# A nanobody against a KOW domain-containing protein

The surface this nanobody covers is built from helices, short stretches of strand and the loops between them. It belongs to a eukaryotic KOW domain-containing protein and offers aromatic and aliphatic side chains alongside serine and threonine hydroxyls. All structures and binding outcomes described here come from computation, not measurement.

Target sequence: MTKVNQSLHSSRRKSRKAHFSAPSSVRRTIMSAPLSKELREKYNVRSIPIRKDDEVTVVRGSNKGREGKVTSVYRLKYVIHIERVAKEKSNGQSVPIGVHPSKVVITKLKLDKDRENILERIKTGRENAAKKE

Starting nanobody: QVQLQESGGGVVGPGGSLRLACAFSGRTLSDFDVAWFRQTPGEERDFVAAINMFGGFTSYGDFVEGRFTITRDNAKNTVNLQMNFLKPEDTADYYCAAFDFSGDDGPTIYWGQGTQVTVSS

Predicted complex (target, then binder):
């Protein structure tokens, strides 16, 4: 359940200022995971929005130590599902466990043209942040 | 519990600069993803900028057009928004929000009180 501060004003339909809904770009930023040491050195990037087919290791929480490929990214629920990271119900069914990307480390990136552009954008952003002199 | 306090708002002429800060107390900044939003009277909140808890990924609303920079300062326990080349359209109340995923049920979101930015021609 998301806690949000209350409305600033009265409730006209056109002025739904009382409700906060995180836009997709915020959700994308939140759905980021740190890169492994090797990947950080290779790409000069510390973290990136998680993606299906990235390979990850869980480094926090009750599933620490498990690793696998990301099978699903649920930005609305703020979780990912990871291959073979599941719990068994009493009826024998295997149910995927939702894990927030901040609790994993990416060990292998799924690369394509879009992903390479994102890596370059992140590198440029670090340069801009560093020029506070 | 964590509390967020914005500062750095004020009145500036077009083309000017302001630096907003979101100060965290009660808990360390390193536990949160952080975003800035803005709101003008009669309108919904607009996304301005976000930075993940690791500091490595940022995003900006389309209207920012490279003029703003969000940064984290873990030593001062603040998130800053450097705003350059300000336009009258940037006039709004600016709010920071912190997203806490330590629980099991999705994020708890903490909001600051807001700081007013006015760009007068």
């Amino acid at each position: 359940m998301t806690k949000v501060n209350q409305s600033l004003h009265s409730s006209r339909r056109k002025s739904r200022k009382a409700h906060f809904s995180a836009p997709s770009s915020v959700r994308r930023t939140i759905m980021s995971a740190p890169l492994s040491k090797e990947l950080r050195e290779k790409y000069n990037v510390r973290s990136i929005p998680i993606r299906k087919d990235d390979e990850v290791t869980v480094v926090r929480g009750s599933n620490k130590g498990r690793e696998g490929k990301v099978t699903s990214v649920y930005r609305l629920k703020y979780v990912i599902h990871i291959e073979r990271v599941a719990k068994e119900k009493s009826n024998g069914q295997s149910v995927p466990i939702g894990v927030h990307p901040s609790k994993v480390v990416i060990t292998k990136l799924k690369l394509d043209k879009d992903r390479e552009n994102i890596l370059e954008r992140i590198k440029t952003g670090r340069e801009n942040a560093a020029k506070k002199e | 519990q964590v509390q967020l306090q914005e500062s750095g708002g004020g009145v500036v002429g077009p083309g000017g600069s302001l630096r907003l800060a979101c100060a965290f107390s009660g808990r360390t900044l390193s536990d949160f993803d952080v975003a800035w939003f803005r709101q003008t009277p009669g309108e919904e909140r607009d996304f301005v900028a976000a930075i993940n808890m690791f500091g490595g990924f940022t995003s900006y609303g389309d209207f920012v057009e490279g003029r703003f920079t969000i940064t984290r300062d873990n030593a001062k326990n603040t998130v800053n928004l450097q705003m350059n080349f300000l336009k009258p359209e940037d006039t709004a109340d600016y709010y920071c929000a912190a997203f806490d995923f330590s629980g099991d049920d999705g994020p708890t979101i903490y909001w600051g009180q807001g700081t007013q930015v006015t760009v007068s021609s």

Residues are numbered sequentially along each chain, not by an antibody scheme. At the start, the binder's CDR2 lies across target Thr29, Ser32 and Ser47, its CDR3 covers Ile30 and Tyr78, and its framework aromatics meet Phe20, Pro23 and Val26. Each trial mutates the running best and is compared with it.

## Around target Ile30 and Tyr78

Q: What does D33Y do in the binder's CDR1?

A: It is predicted to be neutral and is not kept. Asp33 rests against target Ile30. Tyrosine also reaches Thr29, His100 and Ser102 and hydrogen-bonds to the backbone of Ile30 and Ser32. The cost of fitting its ring may offset these added contacts.

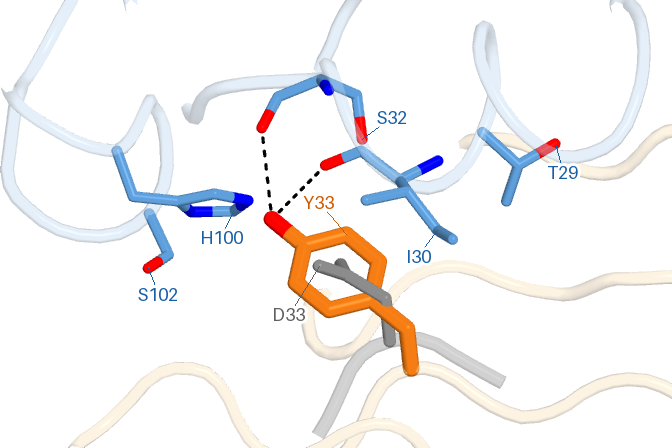
D33Y, with the old side chain in gray, the new in orange, and target Thr29, Ile30, Ser32, His100 and Ser102 in blue. Each close-up shows one of several predicted models, with close polar atoms joined by dashes; the discussion ignores those that don't recur across predictions.

Q: How does P107S in CDR3 fare?

A: Predicted affinity decreases. Pro107 sits against target Tyr78, whereas the serine variant cannot be placed reliably. Proline may supply both a nonpolar face for that ring and stiffness for the loop.

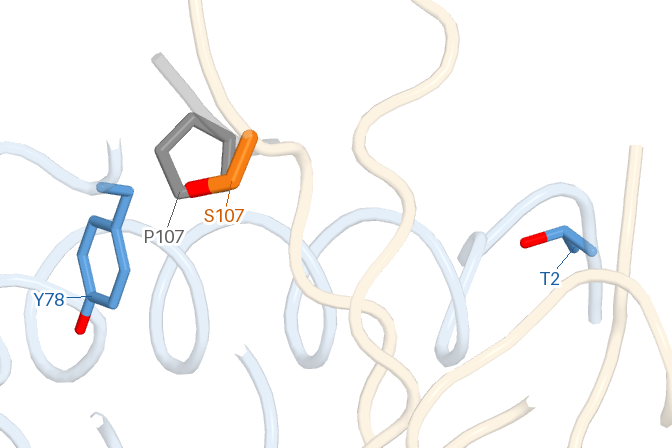
P107S with target Thr2 and Tyr78.

## CDR2 and the target's hydroxyl groups

Q: What follows from N52I in CDR2?

A: The nanobody is less likely to bind, by the model. Asn52 contacts target Thr29 and Ser32 and hydrogen-bonds to Ser47. No dependable arrangement emerges for isoleucine, perhaps because its side chain cannot make that bond.

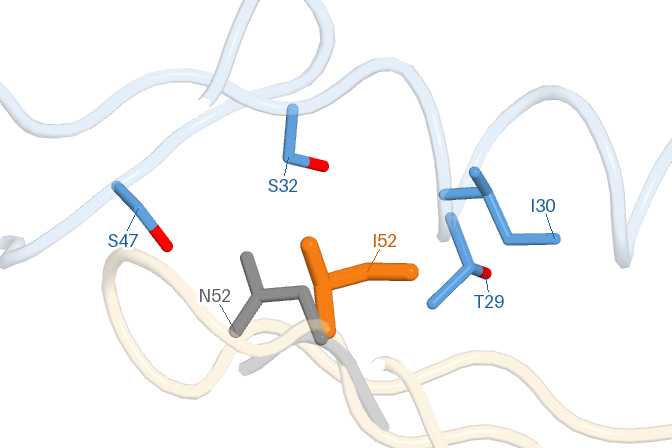
N52I overlaid on the earlier design's pose, with target Thr29, Ile30, Ser32 and Ser47.

Q: And S59R, further along CDR2?

A: This mutation is predicted to be deleterious. Ser59 hydrogen-bonds to target Thr29 and the backbone of Ser25. With arginine the binding mode is uncertain; a long, charged side chain probably fits poorly where a small hydroxyl sat.

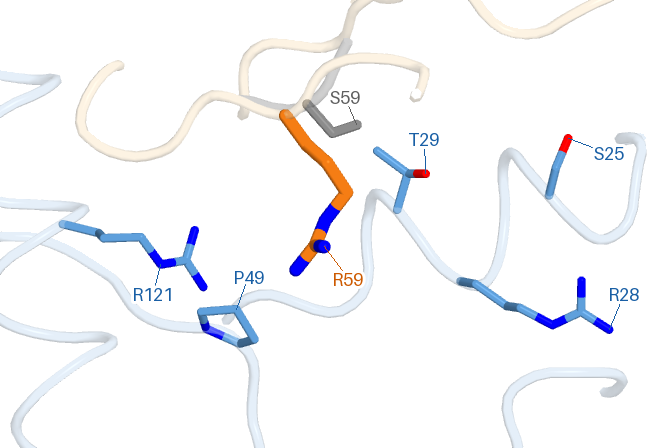
S59R with target Ser25, Arg28, Thr29, Pro49 and Arg121.

## CDR3 over target Val26

Q: What is the effect of F99W in CDR3?

A: Predicted affinity increases greatly, and this variant becomes the running best. Tryptophan touches the same target residues as phenylalanine did, Phe20, Val26 and Ile30, while the nanobody shifts on the surface. The larger ring may fill this hydrophobic patch more fully, though the contacts alone do not explain so large a gain.

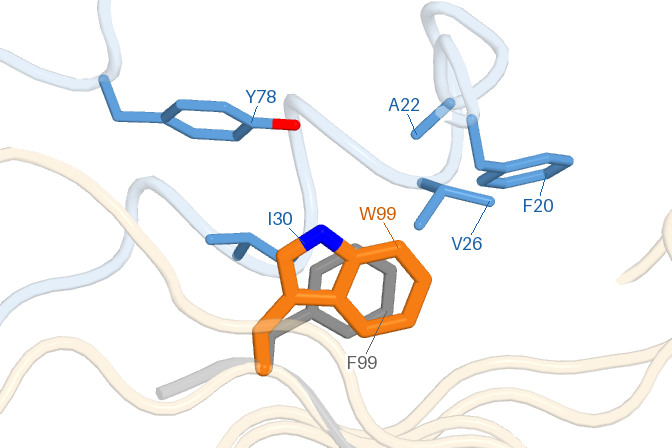
F99W with target Phe20, Ala22, Val26, Ile30 and Tyr78.

## CDR2 beside target Thr29

Q: With Trp99 in place, how does N52L compare?

A: It is predicted to be strongly deleterious. Binder Asn52 now hydrogen-bonds to both Ser32 and Ser47 of the target, and the leucine variant finds no convincing position. Like isoleucine, leucine offers these hydroxyls no partner, a plausible cause.

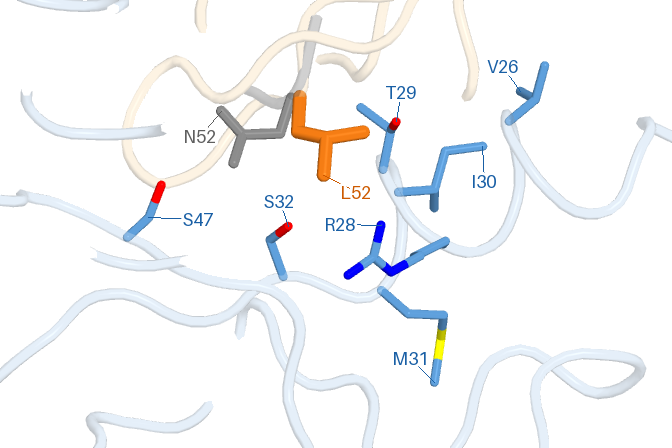
N52L overlaid on the earlier design's pose, with target residues including Thr29, Ser32 and Ser47.

Q: What about I51N, next door in CDR2?

A: Binding becomes less likely, by the model. Both side chains only graze target Thr29, so direct contacts do not account for it. The nanobody does move, suggesting that Ile51 may support the loop from within.

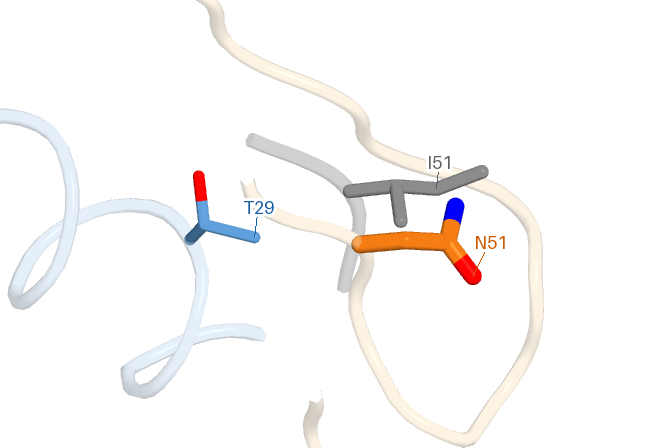
I51N with target Thr29.

Q: What happens with A50Q, also in CDR2?

A: Predicted affinity decreases sharply. The methyl group of Ala50 lies against target Thr29, and with glutamine the model cannot settle on a complex. There is probably too little room for a longer, polar side chain.

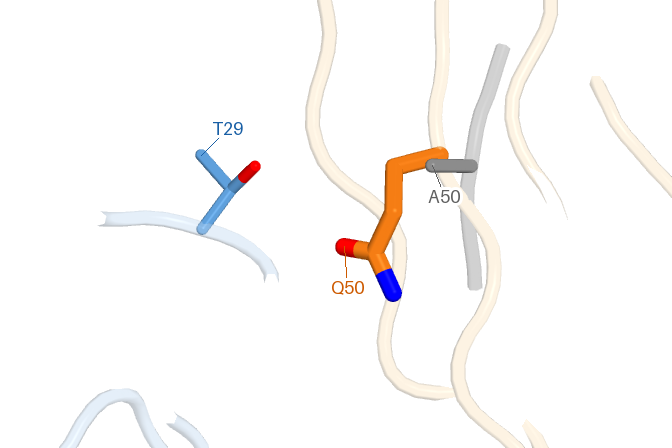
A50Q with target Thr29.

## CDR3 and CDR1 at target Ile30

Q: How does the design respond to F101L in CDR3?

A: By the model, it is far less likely to bind. Phe101 spans target Ile30, Tyr78 and His100, while the leucine variant has no reliable placement. Hydrophobicity alone seems insufficient here; a broad, flat ring may be needed to bridge these residues.

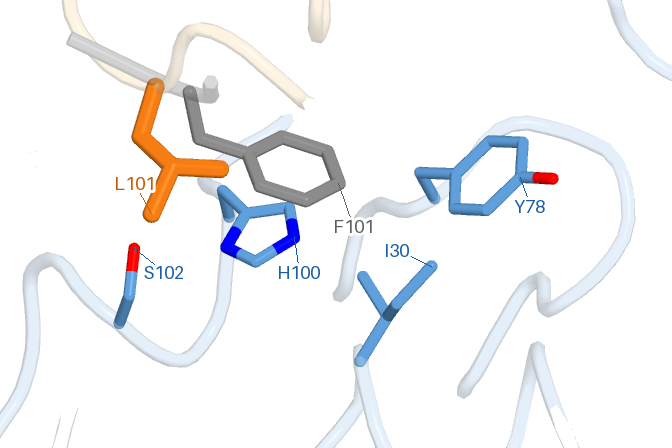
F101L with target Ile30, Tyr78, His100 and Ser102.

Q: What does D33A bring to CDR1?

A: It is predicted to be beneficial and joins F99W in the running best. Alanine keeps the contact with target Ile30. Elsewhere, binder Phe54 gains contact with target Ser32, and the backbone of binder Thr58 hydrogen-bonds to target Arg121. Removing a charge beside nonpolar Ile30 may help. Tyrosine also removed it, in the starting design, but its bulk may have cancelled the benefit.

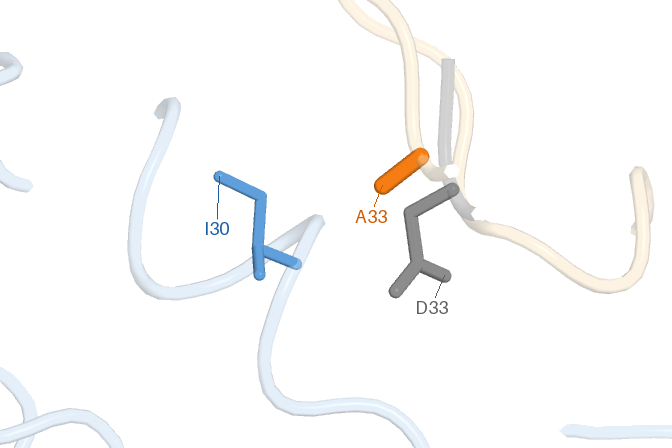
D33A with target Ile30.

## CDR2 at target Ser47

Q: Where does N52Q leave the design?

A: Predicted affinity falls steeply. Glutamine still touches target Thr29 and Ser32, but a bond to the Ser32 backbone replaces asparagine's hydrogen bonds to Ser32 and Ser47. The nanobody shifts: its Phe57 backbone bonds to target Ser47, while its Phe54 loses target Ser32, Ala33 and Ser47. One extra methylene appears to push the loop out of register.

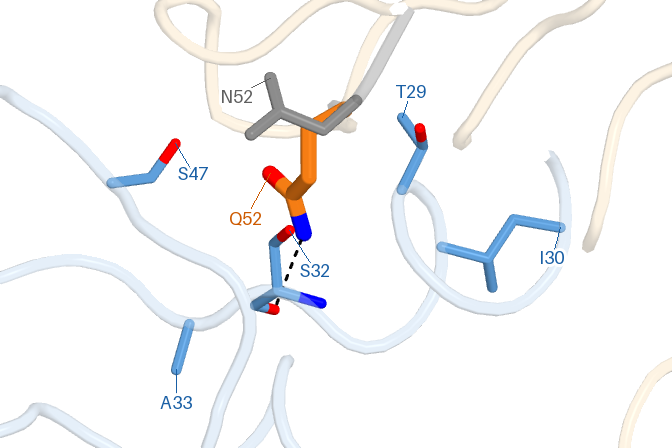
N52Q with target Thr29, Ile30, Ser32, Ala33 and Ser47.

Q: What comes of G56L in CDR2?

A: The model rates it strongly deleterious. Gly56 brushes target Ser47 and Ile122, whereas leucine rests against Arg126. The loop may depend on glycine's small size or backbone freedom.

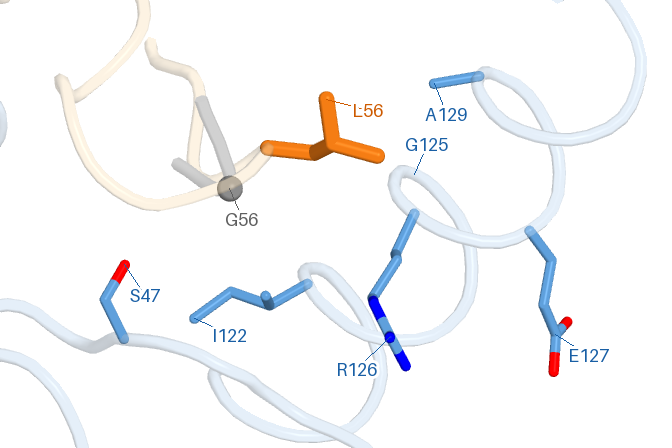
G56L with target residues including Ser47, Ile122 and Arg126.

Q: How does N52D fare in the same loop?

A: Predicted affinity increases, and the running best becomes D33A/N52D/F99W. Aspartate keeps asparagine's contacts with target Thr29 and Ser32 and its hydrogen bonds to Ser32 and Ser47. The binder's Gly56 backbone gains a bond to Ser47, although Phe54 leaves target Ser32, and Phe57 and Thr58 leave target Arg121. A carboxylate may accept hydrogen bonds from the serines more strongly, while preserving the length that glutamine exceeds and the polarity that leucine and isoleucine lack.

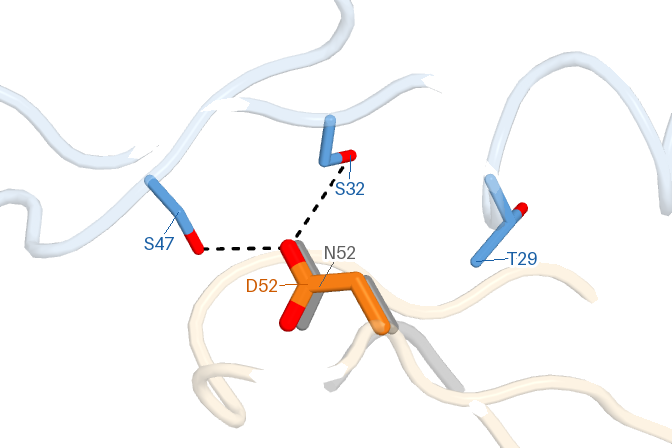
N52D with target Thr29, Ser32 and Ser47.

## Near target Phe20, Arg121 and Lys103

Q: What is the result of I109L in CDR3?

A: Predicted affinity is about unchanged, so Ile109 stays. Isoleucine skims target Ala18 and Phe20. Leucine sits more firmly on Phe20, but binder Trp99 loses the packing and hydrogen bond it has by now formed with target Tyr78. Gain and loss may cancel.

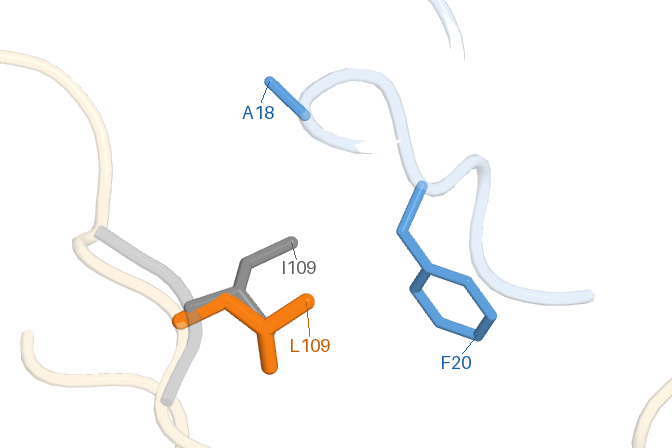
I109L with target Ala18 and Phe20.

Q: What does F57R do in CDR2?

A: It makes binding much less likely, by the model. Phe57 lies against target Thr29, Pro49 and Ile122. Arginine keeps Thr29 and Pro49, loses Ile122 and brings a positive charge close to target Arg121. Repulsion and lost hydrophobic contact probably both contribute.

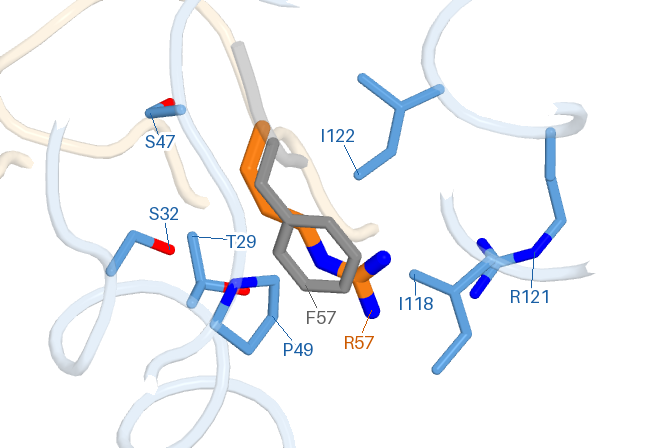
F57R with target residues including Thr29, Pro49, Arg121 and Ile122.

Q: And G103S in CDR3?

A: The mutation is predicted to be neutral and is not carried forward. Glycine and serine both make only glancing contact with target Lys103, so the added hydroxyl seems to have little to engage.

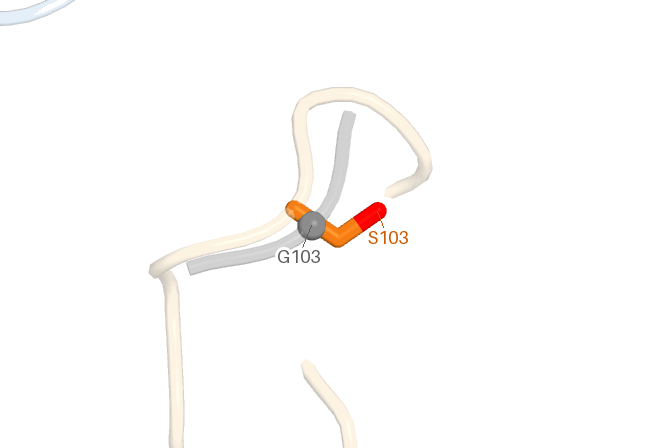
G103S, with no target residue close enough to be drawn.

## The whole interface

The overall best design is D33A/N52D/F99W. Its interface is modelled with confidence, and its predicted affinity is far above that of the starting nanobody.

Final sequence: QVQLQESGGGVVGPGGSLRLACAFSGRTLSDFAVAWFRQTPGEERDFVAAIDMFGGFTSYGDFVEGRFTITRDNAKNTVNLQMNFLKPEDTADYYCAAWDFSGDDGPTIYWGQGTQVTVSS

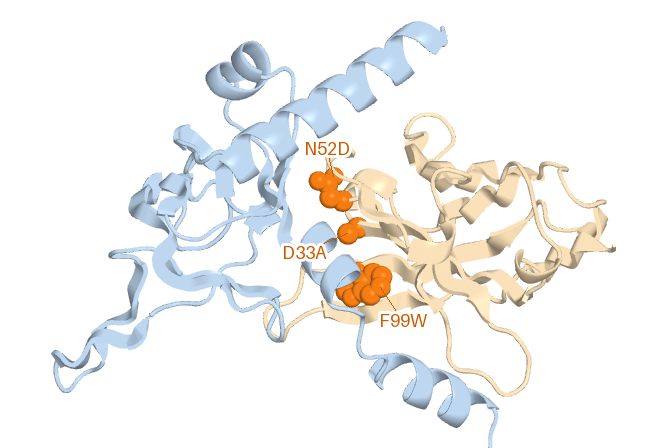
The final complex, with the target in pale blue, the binder in pale orange and the side chains changed by D33A/N52D/F99W as orange spheres.

The predictions favor large aromatics over the target's hydrophobic patches: binder Trp99 on Val26, Ile30 and Tyr78, binder Phe101 on Ile30, Tyr78 and His100, and binder Phe57 on Pro49 and Ile122. The binder's Met53, Phe54 and framework Phe37, Phe47 and Trp111 also make contact, but no trial tests them.

Facing the target's hydroxyls, the predictions favor short binder side chains: aspartate at 52 for Ser32 and Ser47, with serine at 59 and alanine at 50 for Thr29. They also favor alanine at binder position 33 and keeping Ile51, Gly56 and Pro107, which may shape the loops.

By the model, a binder should avoid hydrophobic or longer residues at 52, bulk at 50, 56 and 59, loss of the ring at 101, and positive charge at 57 beside target Arg121.